Student: The target is pullulanase from Bacillales, possibly a single domain of it: MKITSYEVDKLNDPTGIITGDRYEFLLGLEVPEDDELFDENNSLDLRVILVVEETEARIVQYHFLNRSNGKVLDFGLEDEEEAVVLAFCKEHYNSK
The starting nanobody, numbered sequentially, is: QVQLVESGGGLVQAGGSLRLSCAASGITVSDVIMAWYRQDPGKQRALVARIAPQSPPLYDDSVKGRFTISRDNAKNTVHLQMNSLKPEDTAVYYCNALVLGEPGQYWGQGTQVTVSS

Folding the sequences together gives this model.
């Protein structure tokens, strides 16, 4: 699994009850041809909601999406994949 | 309850323009990712344009420079301005919202756009 592009938007919580900032990522993904998620058109996205508190971050929600047709795919991240996604999101949430 | 209602479709000659509207309720369009998809007969839906709260809009390459997605926050509505229309733009156009929580995504019922040559 390889992250080939990203978009990030900061979401605000005006209530102020929950500490930390929320970020919504749309990650473009590329997977091997033998993966169940493979799409010949490279149209796989992963939508991730990241919460950042001081320097600590965690994924609180994610969905696989077919970008081309908007279909939500009922798959999960394996632990190793989630670690890769988390590391990427931690590196990029302030890049815009 | 989230609801998306599309309007503004119709029949137009090639080279013409249409303005699609998606009126939203149960969400605030400035807080979520909104998009337009199209569906050709017998095919899967395809992304046309996407607008996020703080990021620049994203467009399919086939519509760049011709279509513009925008928000009207006062009316809680998203628009697709479709200029220089071609017969290949003929499709049903769907409004889409990505939201926090369950179920994460909502669709409208679609509006037909037909471009005659």
């Amino acid at each position: 699994m390889k992250i080939t592009s990203y978009e990030v938007d900061k979401l605000n919580d005006p209530t102020g009850i929950i500490t930390g900032d929320r970020y919504e990522f749309l990650l473009g993904l590329e997977v091997p041809e033998d993966d169940e998620l493979f799409d010949e058109n490279n149209s796989l996205d992963l939508r991730v909601i990241l919460v950042v508190e001081e320097t600590e971050a965690r994924i609180v929600q994610y969905h696989f999406l077919n970008r081309s047709n908007g279909k939500v795919l009922d798959f999960g991240l394996e632990d190793e994949e989630e670690a890769v996604v988390l590391a990427f999101c931690k590196e990029h949430y302030n890049s815009k | 309850q989230v609801q998306l209602v599309e309007s503004g479709g119709g029949l137009v000659q090639a080279g013409g323009s249409l303005r699609l509207s998606c009126a939203a309720s149960g969400i605030t369009v400035s807080d979520v990712i909104m998009a337009w998809y199209r569906q050709d007969p017998g095919k899967q839906r395809a992304l046309v344009a996407r607008i996020a709260p703080q990021s620049p809009p994203l467009y399919d390459d086939s519509v760049k420079g011709r279509f513009t997605i925008s928000r009207d926050n006062a009316k809680n509505t998203v628009h697709l301005q479709m200029n220089s229309l071609k017969p290949e733009d003929t499709a049903v156009y769907y409004c889409n919202a990505l939201v926090l929580g369950e179920p994460g995504q909502y669709w409208g019922q679609g509006t037909q756009v037909t471009v005659s040559s």

Tutor: All structures and outcomes here are computed, not measured by experiment.

Student: The first round is R50->Y in CDR2 with V99->I/G101->L in CDR3. What do the old residues touch?

Tutor: That is unknown, since the starting nanobody cannot be placed reliably on the target. The variant ranks worse, and its placement is just as uncertain.

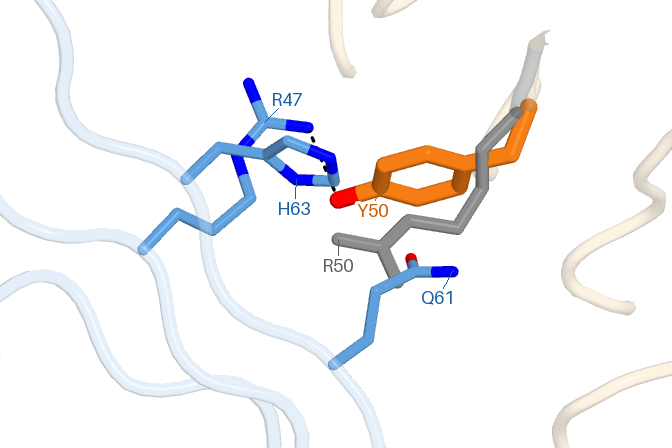
R50->Y near target R47, Q61 and H63, with old side chains gray, new ones orange and target residues blue, as in every close-up. Dashes in these pictures mark polar contacts in a single prediction; the description keeps to bonds found in a majority of the models.

Student: Back on the starting design, what about R50->I/L98->A?

Tutor: Neither old residue has a known partner. The pair is predicted to be damaging. It removes a charge and shrinks a hydrophobic side chain, but no dependable contacts explain the result.

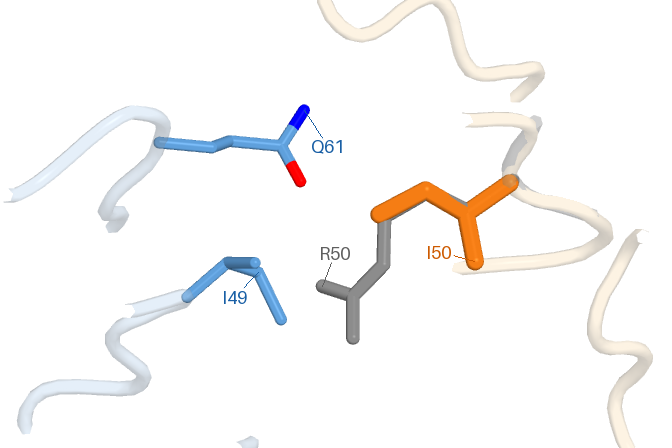
R50->I near target I49 and Q61.

Student: And L98->N/L100->F/G101->M, all in CDR3?

Tutor: Their original contacts are also unknown. This ranks worse, and the reshaped loop finds no definite site.

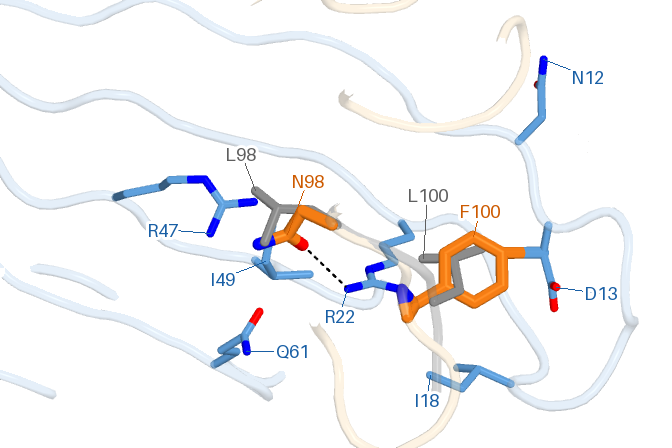
L100->F/L98->N near target R22, R47 and I49.

Student: V99->I/L100->F enlarges two hydrophobic residues with no established partners. How does it fare?

Tutor: It ranks below the start. The added bulk leaves the docking unresolved.

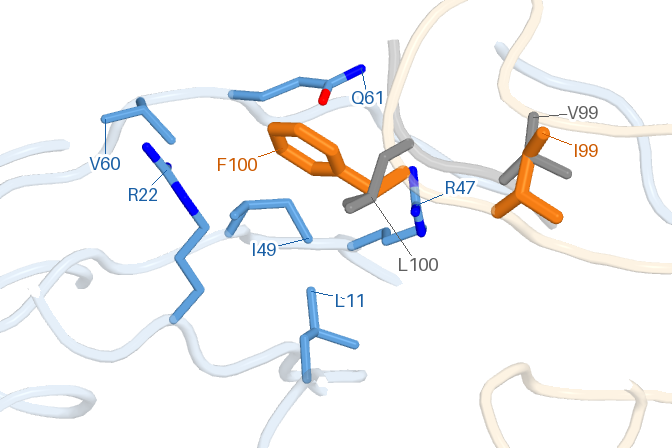
L100->F/V99->I near target L11, R47 and I49.

Student: What if that unplaced loop becomes more polar, with L98->S/V99->N/G104->D?

Tutor: The prediction is again damaging. The new groups can form hydrogen bonds, but no trustworthy arrangement emerges.

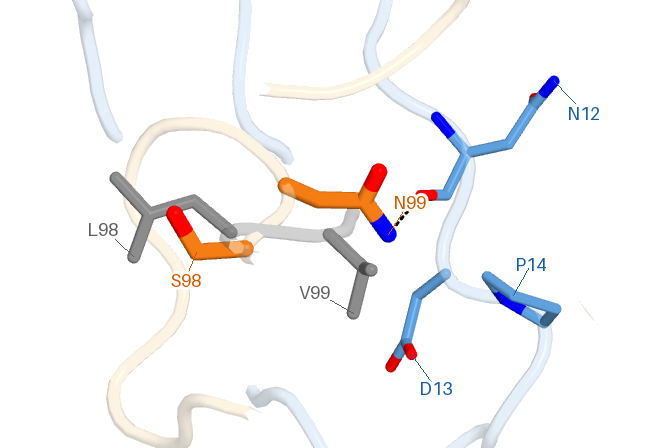
V99->N/L98->S near target N12, D13 and P14.

Student: A52->R/Q54->Y/G104->H puts larger side chains in CDR2 and CDR3.

Tutor: Those positions have no assigned contacts either. The design ranks worse, with its position on the target still in doubt.

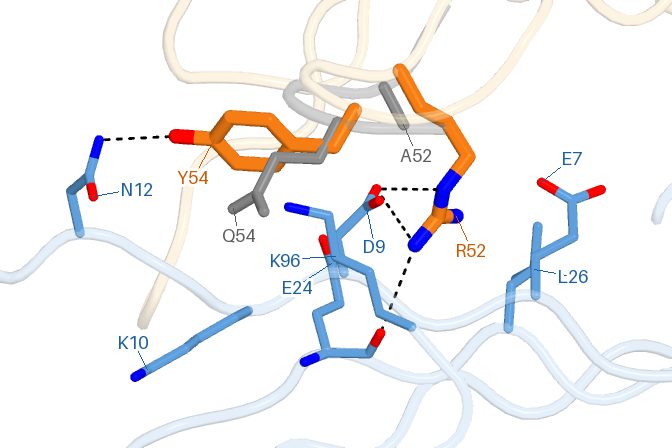
Q54->Y/A52->R near target E7, D9 and E24.

Student: How about P53->A/L100->F, removing a CDR2 proline?

Tutor: What either residue touches is uncertain, and the edits are predicted to be damaging. Freeing the backbone at 53 does not settle the complex in this combination.

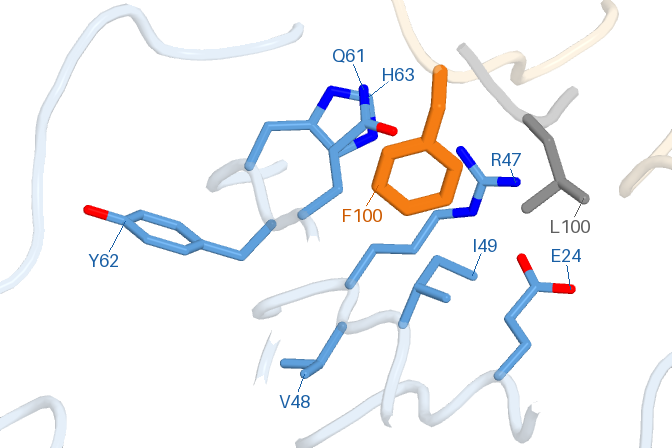
L100->F near target E24, R47 and I49.

Student: Next is D31->K in CDR1 with A52->S/P53->R, again with no known contacts beforehand.

Tutor: This ranks far better and becomes the current lead, with a credible complex. Binder S52 packs against target E7 and hydrogen-bonds to it. R53 forms a salt bridge with target D9, bonds to the backbone of target V8, and uses its own backbone to bond to E7. K31 only grazes D9. Positive charge and hydrogen-bond donors probably suit this acidic strand, though no edit is isolated.

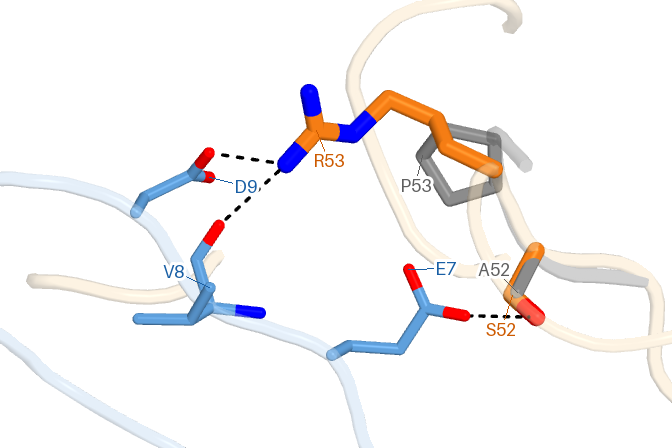
P53->R/A52->S beside target E7, V8 and D9.

Student: On that lead, what does I33->R/G101->S do?

Tutor: In CDR1, I33 rests against target E7 and L26, while the G101 backbone bonds to target E24. The variant ranks far worse and loses its defined placement. Even near acidic residues, arginine may fit poorly in a hydrophobic contact, or the loop may need glycine's flexibility.

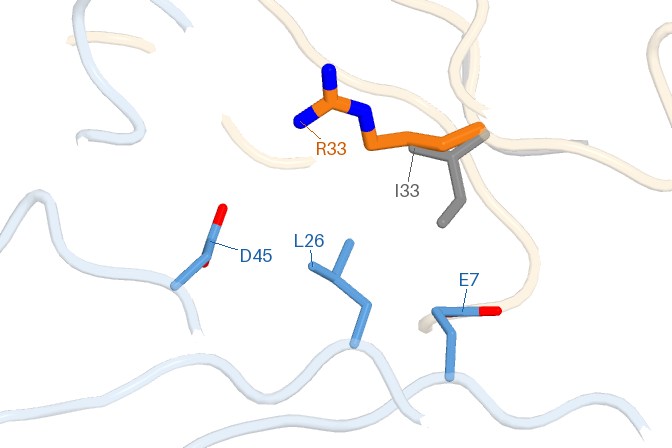
I33->R overlaid on the lead's pose, beside target E7, L26 and D45.

Student: And R53->N/S55->L/L100->T?

Tutor: R53 pairs with target D9, S55 bonds to target E7 through backbone and side chain, and L100 nestles against target E7, V8, D9 and E24. Replacing them is predicted to be severely damaging, and the docking becomes unreliable. Losing a charge, a hydroxyl and some hydrophobic surface could each contribute.

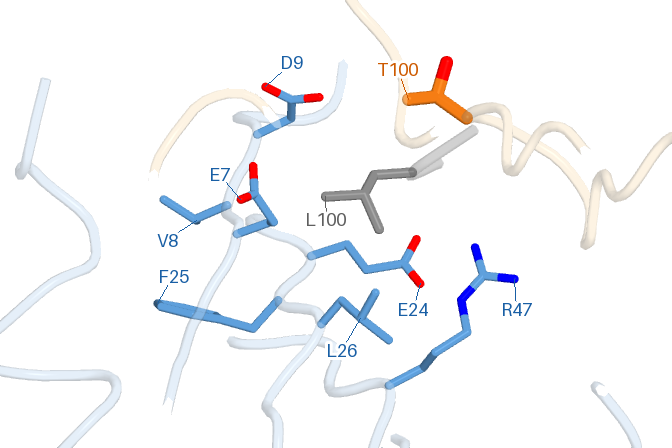
L100->T overlaid on the lead's pose, beside target E7, V8, D9 and E24.

Student: With so many acids around L100, how does S52->D/L100->K/E102->Y do?

Tutor: Besides L100's packing, this involves S52's bond to target E7 and E102's backbone bond to target R47. It ranks far worse, with no convincing complex. Aspartate may repel E7, and lysine may lack leucine's fit despite its complementary charge.

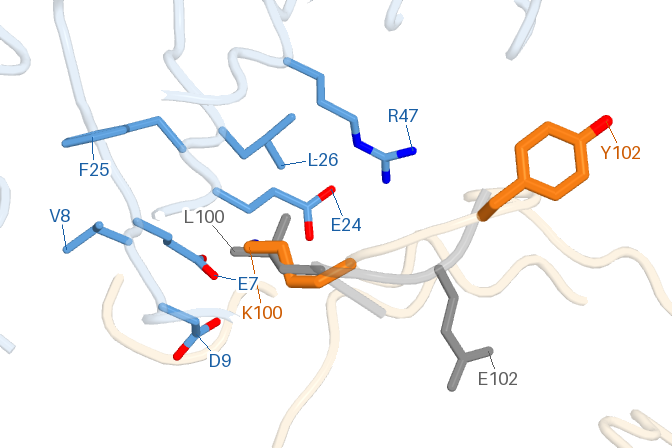
L100->K/E102->Y near target E7, D9, E24 and R47.

Student: What happens with S55->N/G104->E?

Tutor: S55 bonds to target E7, and the G104 backbone to target R47. The pair is predicted to be strongly advantageous, making it the current lead. N55 keeps a bond to E7 and reaches the backbone of target Y6. E104 has no lasting target contact, but the backbone of binder P103 now bonds to R47. Meanwhile, binder Y37 loses its bond to the backbone of target R67, and S52 stops packing on E7. The longer amide at 55 may bridge the strand better, or CDR3 may sit more favorably; the effects cannot be separated.

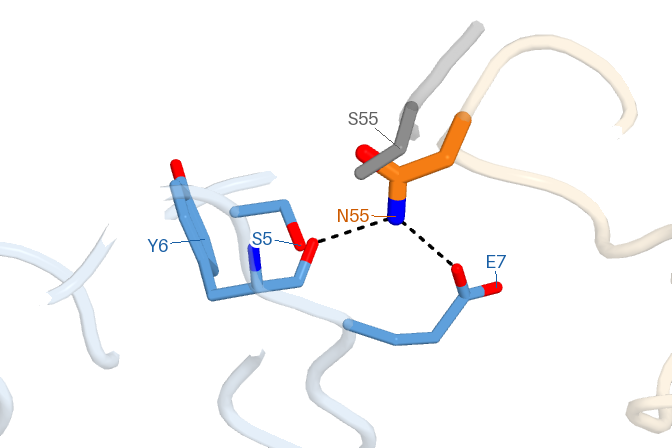
S55->N beside target S5, Y6 and E7.

Student: From this new lead, what about I33->V/L58->A/L100->E?

Tutor: I33 lies against target E7 and L26, L58 in CDR2 against target R67, and L100 in its acidic patch. The result ranks far worse and cannot be placed with confidence. Smaller side chains probably loosen the packing, while glutamate may be repelled by the patch.

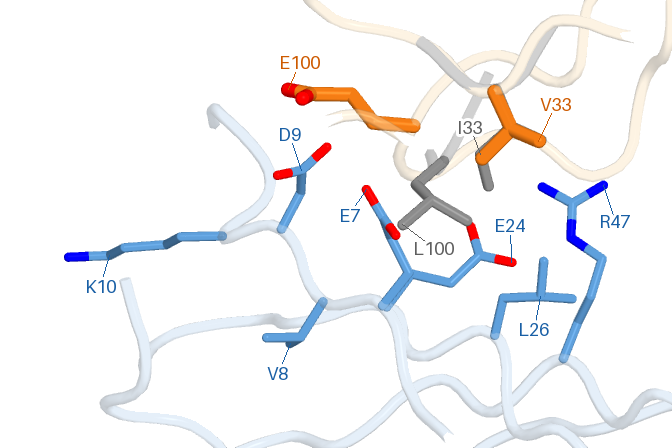
L100->E/I33->V overlaid on the lead's pose, beside target E7, D9, E24 and L26.

Student: And R53->M/L58->W/L100->D?

Tutor: R53 supplies the salt bridge to target D9, and the leucines pack as just described. Heavy damage is predicted, with no clear docking left. Methionine cannot make that bridge, aspartate puts acid among acids, and tryptophan may crowd target R67. Any could be responsible.

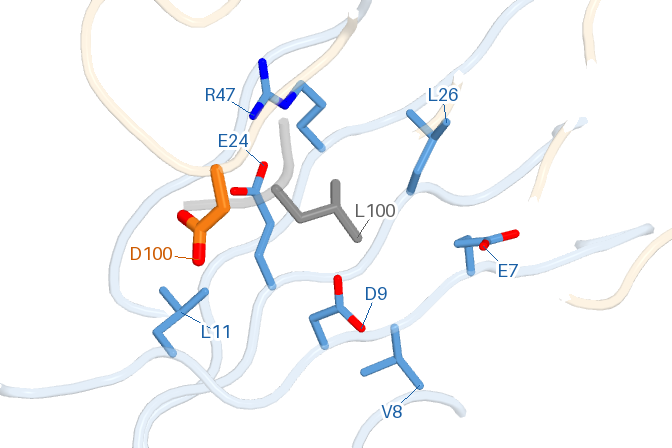
L100->D overlaid on the lead's pose, beside target E7, D9 and E24.

Student: What about S52->D/L98->Y?

Tutor: S52 bonds to target E7, and L98 leans on target R47. This ranks far below the lead, and its placement is doubtful. Both variants carrying D52 fare badly, consistent with repulsion from E7, but tyrosine's bulk could also matter.

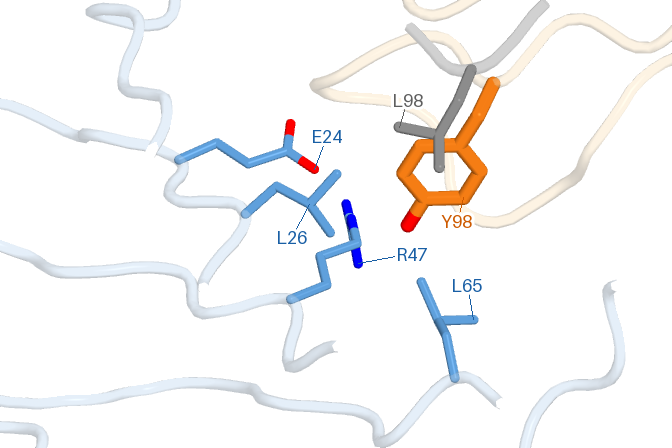
L98->Y near target E24, L26, R47 and L65.

Student: How does R50->A/N55->Y/E102->L compare?

Tutor: R50 forms a salt bridge with target D45 and packs against target R67, despite their like charges. N55 bonds to target Y6 and E7, and the E102 backbone to target R47. The edits are predicted to be very damaging, leaving no settled complex. Losing the bridge and the amide is a plausible cause.

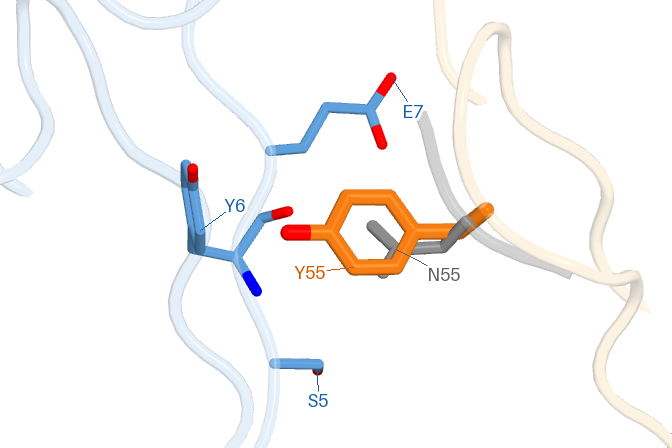
N55->Y overlaid on the lead's pose, beside target S5, Y6 and E7.

Student: And L98->I/P103->R?

Tutor: Both old residues meet target R47, L98 by packing and P103 through its backbone. The design ranks far worse. I98 only brushes target R47 and L65, while R103 loses the backbone bond and skims target H63 and V72. Isoleucine's different branching or the loss of proline's rigidity may shift the loop, and the new positive charge may be unwelcome near R47.

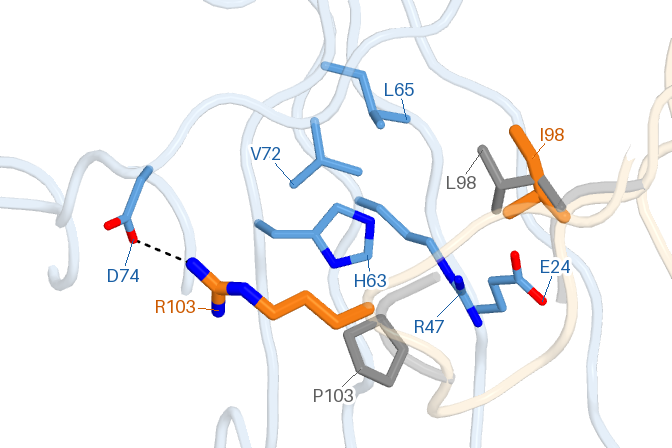
P103->R/L98->I near target R47, H63, L65 and V72.

Student: What about V99->W/E102->W/Q105->T?

Tutor: The V99 and E102 backbones bond to target R47, and Q105 bonds to the backbone of target G70. The variant ranks far worse, with no reliable placement. The tryptophans may distort the loop that presents those backbone groups, and threonine may be too short to reach G70.

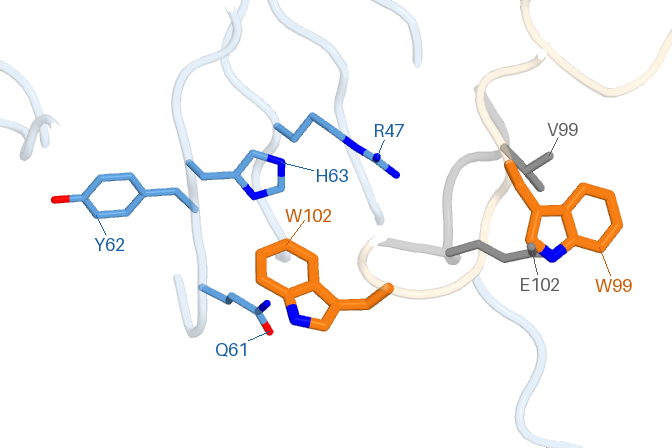
E102->W/V99->W overlaid on the lead's pose, near target R47, Q61 and H63.

Student: Which design is best overall?

Tutor: The one carrying D31->K/A52->S/P53->R/S55->N/G104->E. It ranks far better than the start and has a confidently predicted interface: QVQLVESGGGLVQAGGSLRLSCAASGITVSKVIMAWYRQDPGKQRALVARISRQNPPLYDDSVKGRFTISRDNAKNTVHLQMNSLKPEDTAVYYCNALVLGEPEQYWGQGTQVTVSS

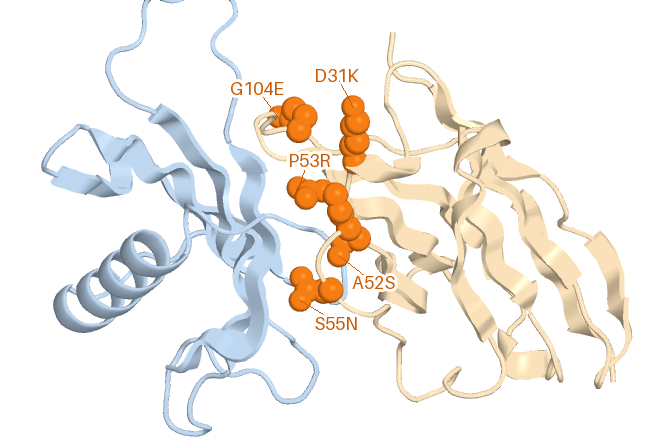
The whole final complex, with the target pale blue, the binder pale orange and side chains that differ from the start as orange spheres.

Student: So what does this target want from a binder?

Tutor: The predictions favor a polar, positively charged CDR2 along the target strand from Y6 to D9: a small hydroxyl at 52, arginine at 53 for D9, and amides at 54 and 55. Binder R50 adds a salt bridge to target D45.

They also favor aliphatic packing from binder I33, L58, L98 and L100, and a CDR3 whose backbone meets target R47 through 99, 102 and 103, and target E24 through G101. Binder Q105 and framework residues Y37, Q44 and L47 engage the target loop from R67 to G70.

The predictions argue against acid at 52, charged or polar replacements at 100, removing the arginines at 50 and 53, and bulky aromatics in the CDR3 stretch around target R47. Since every round combines edits, these preferences are inferences rather than isolated effects.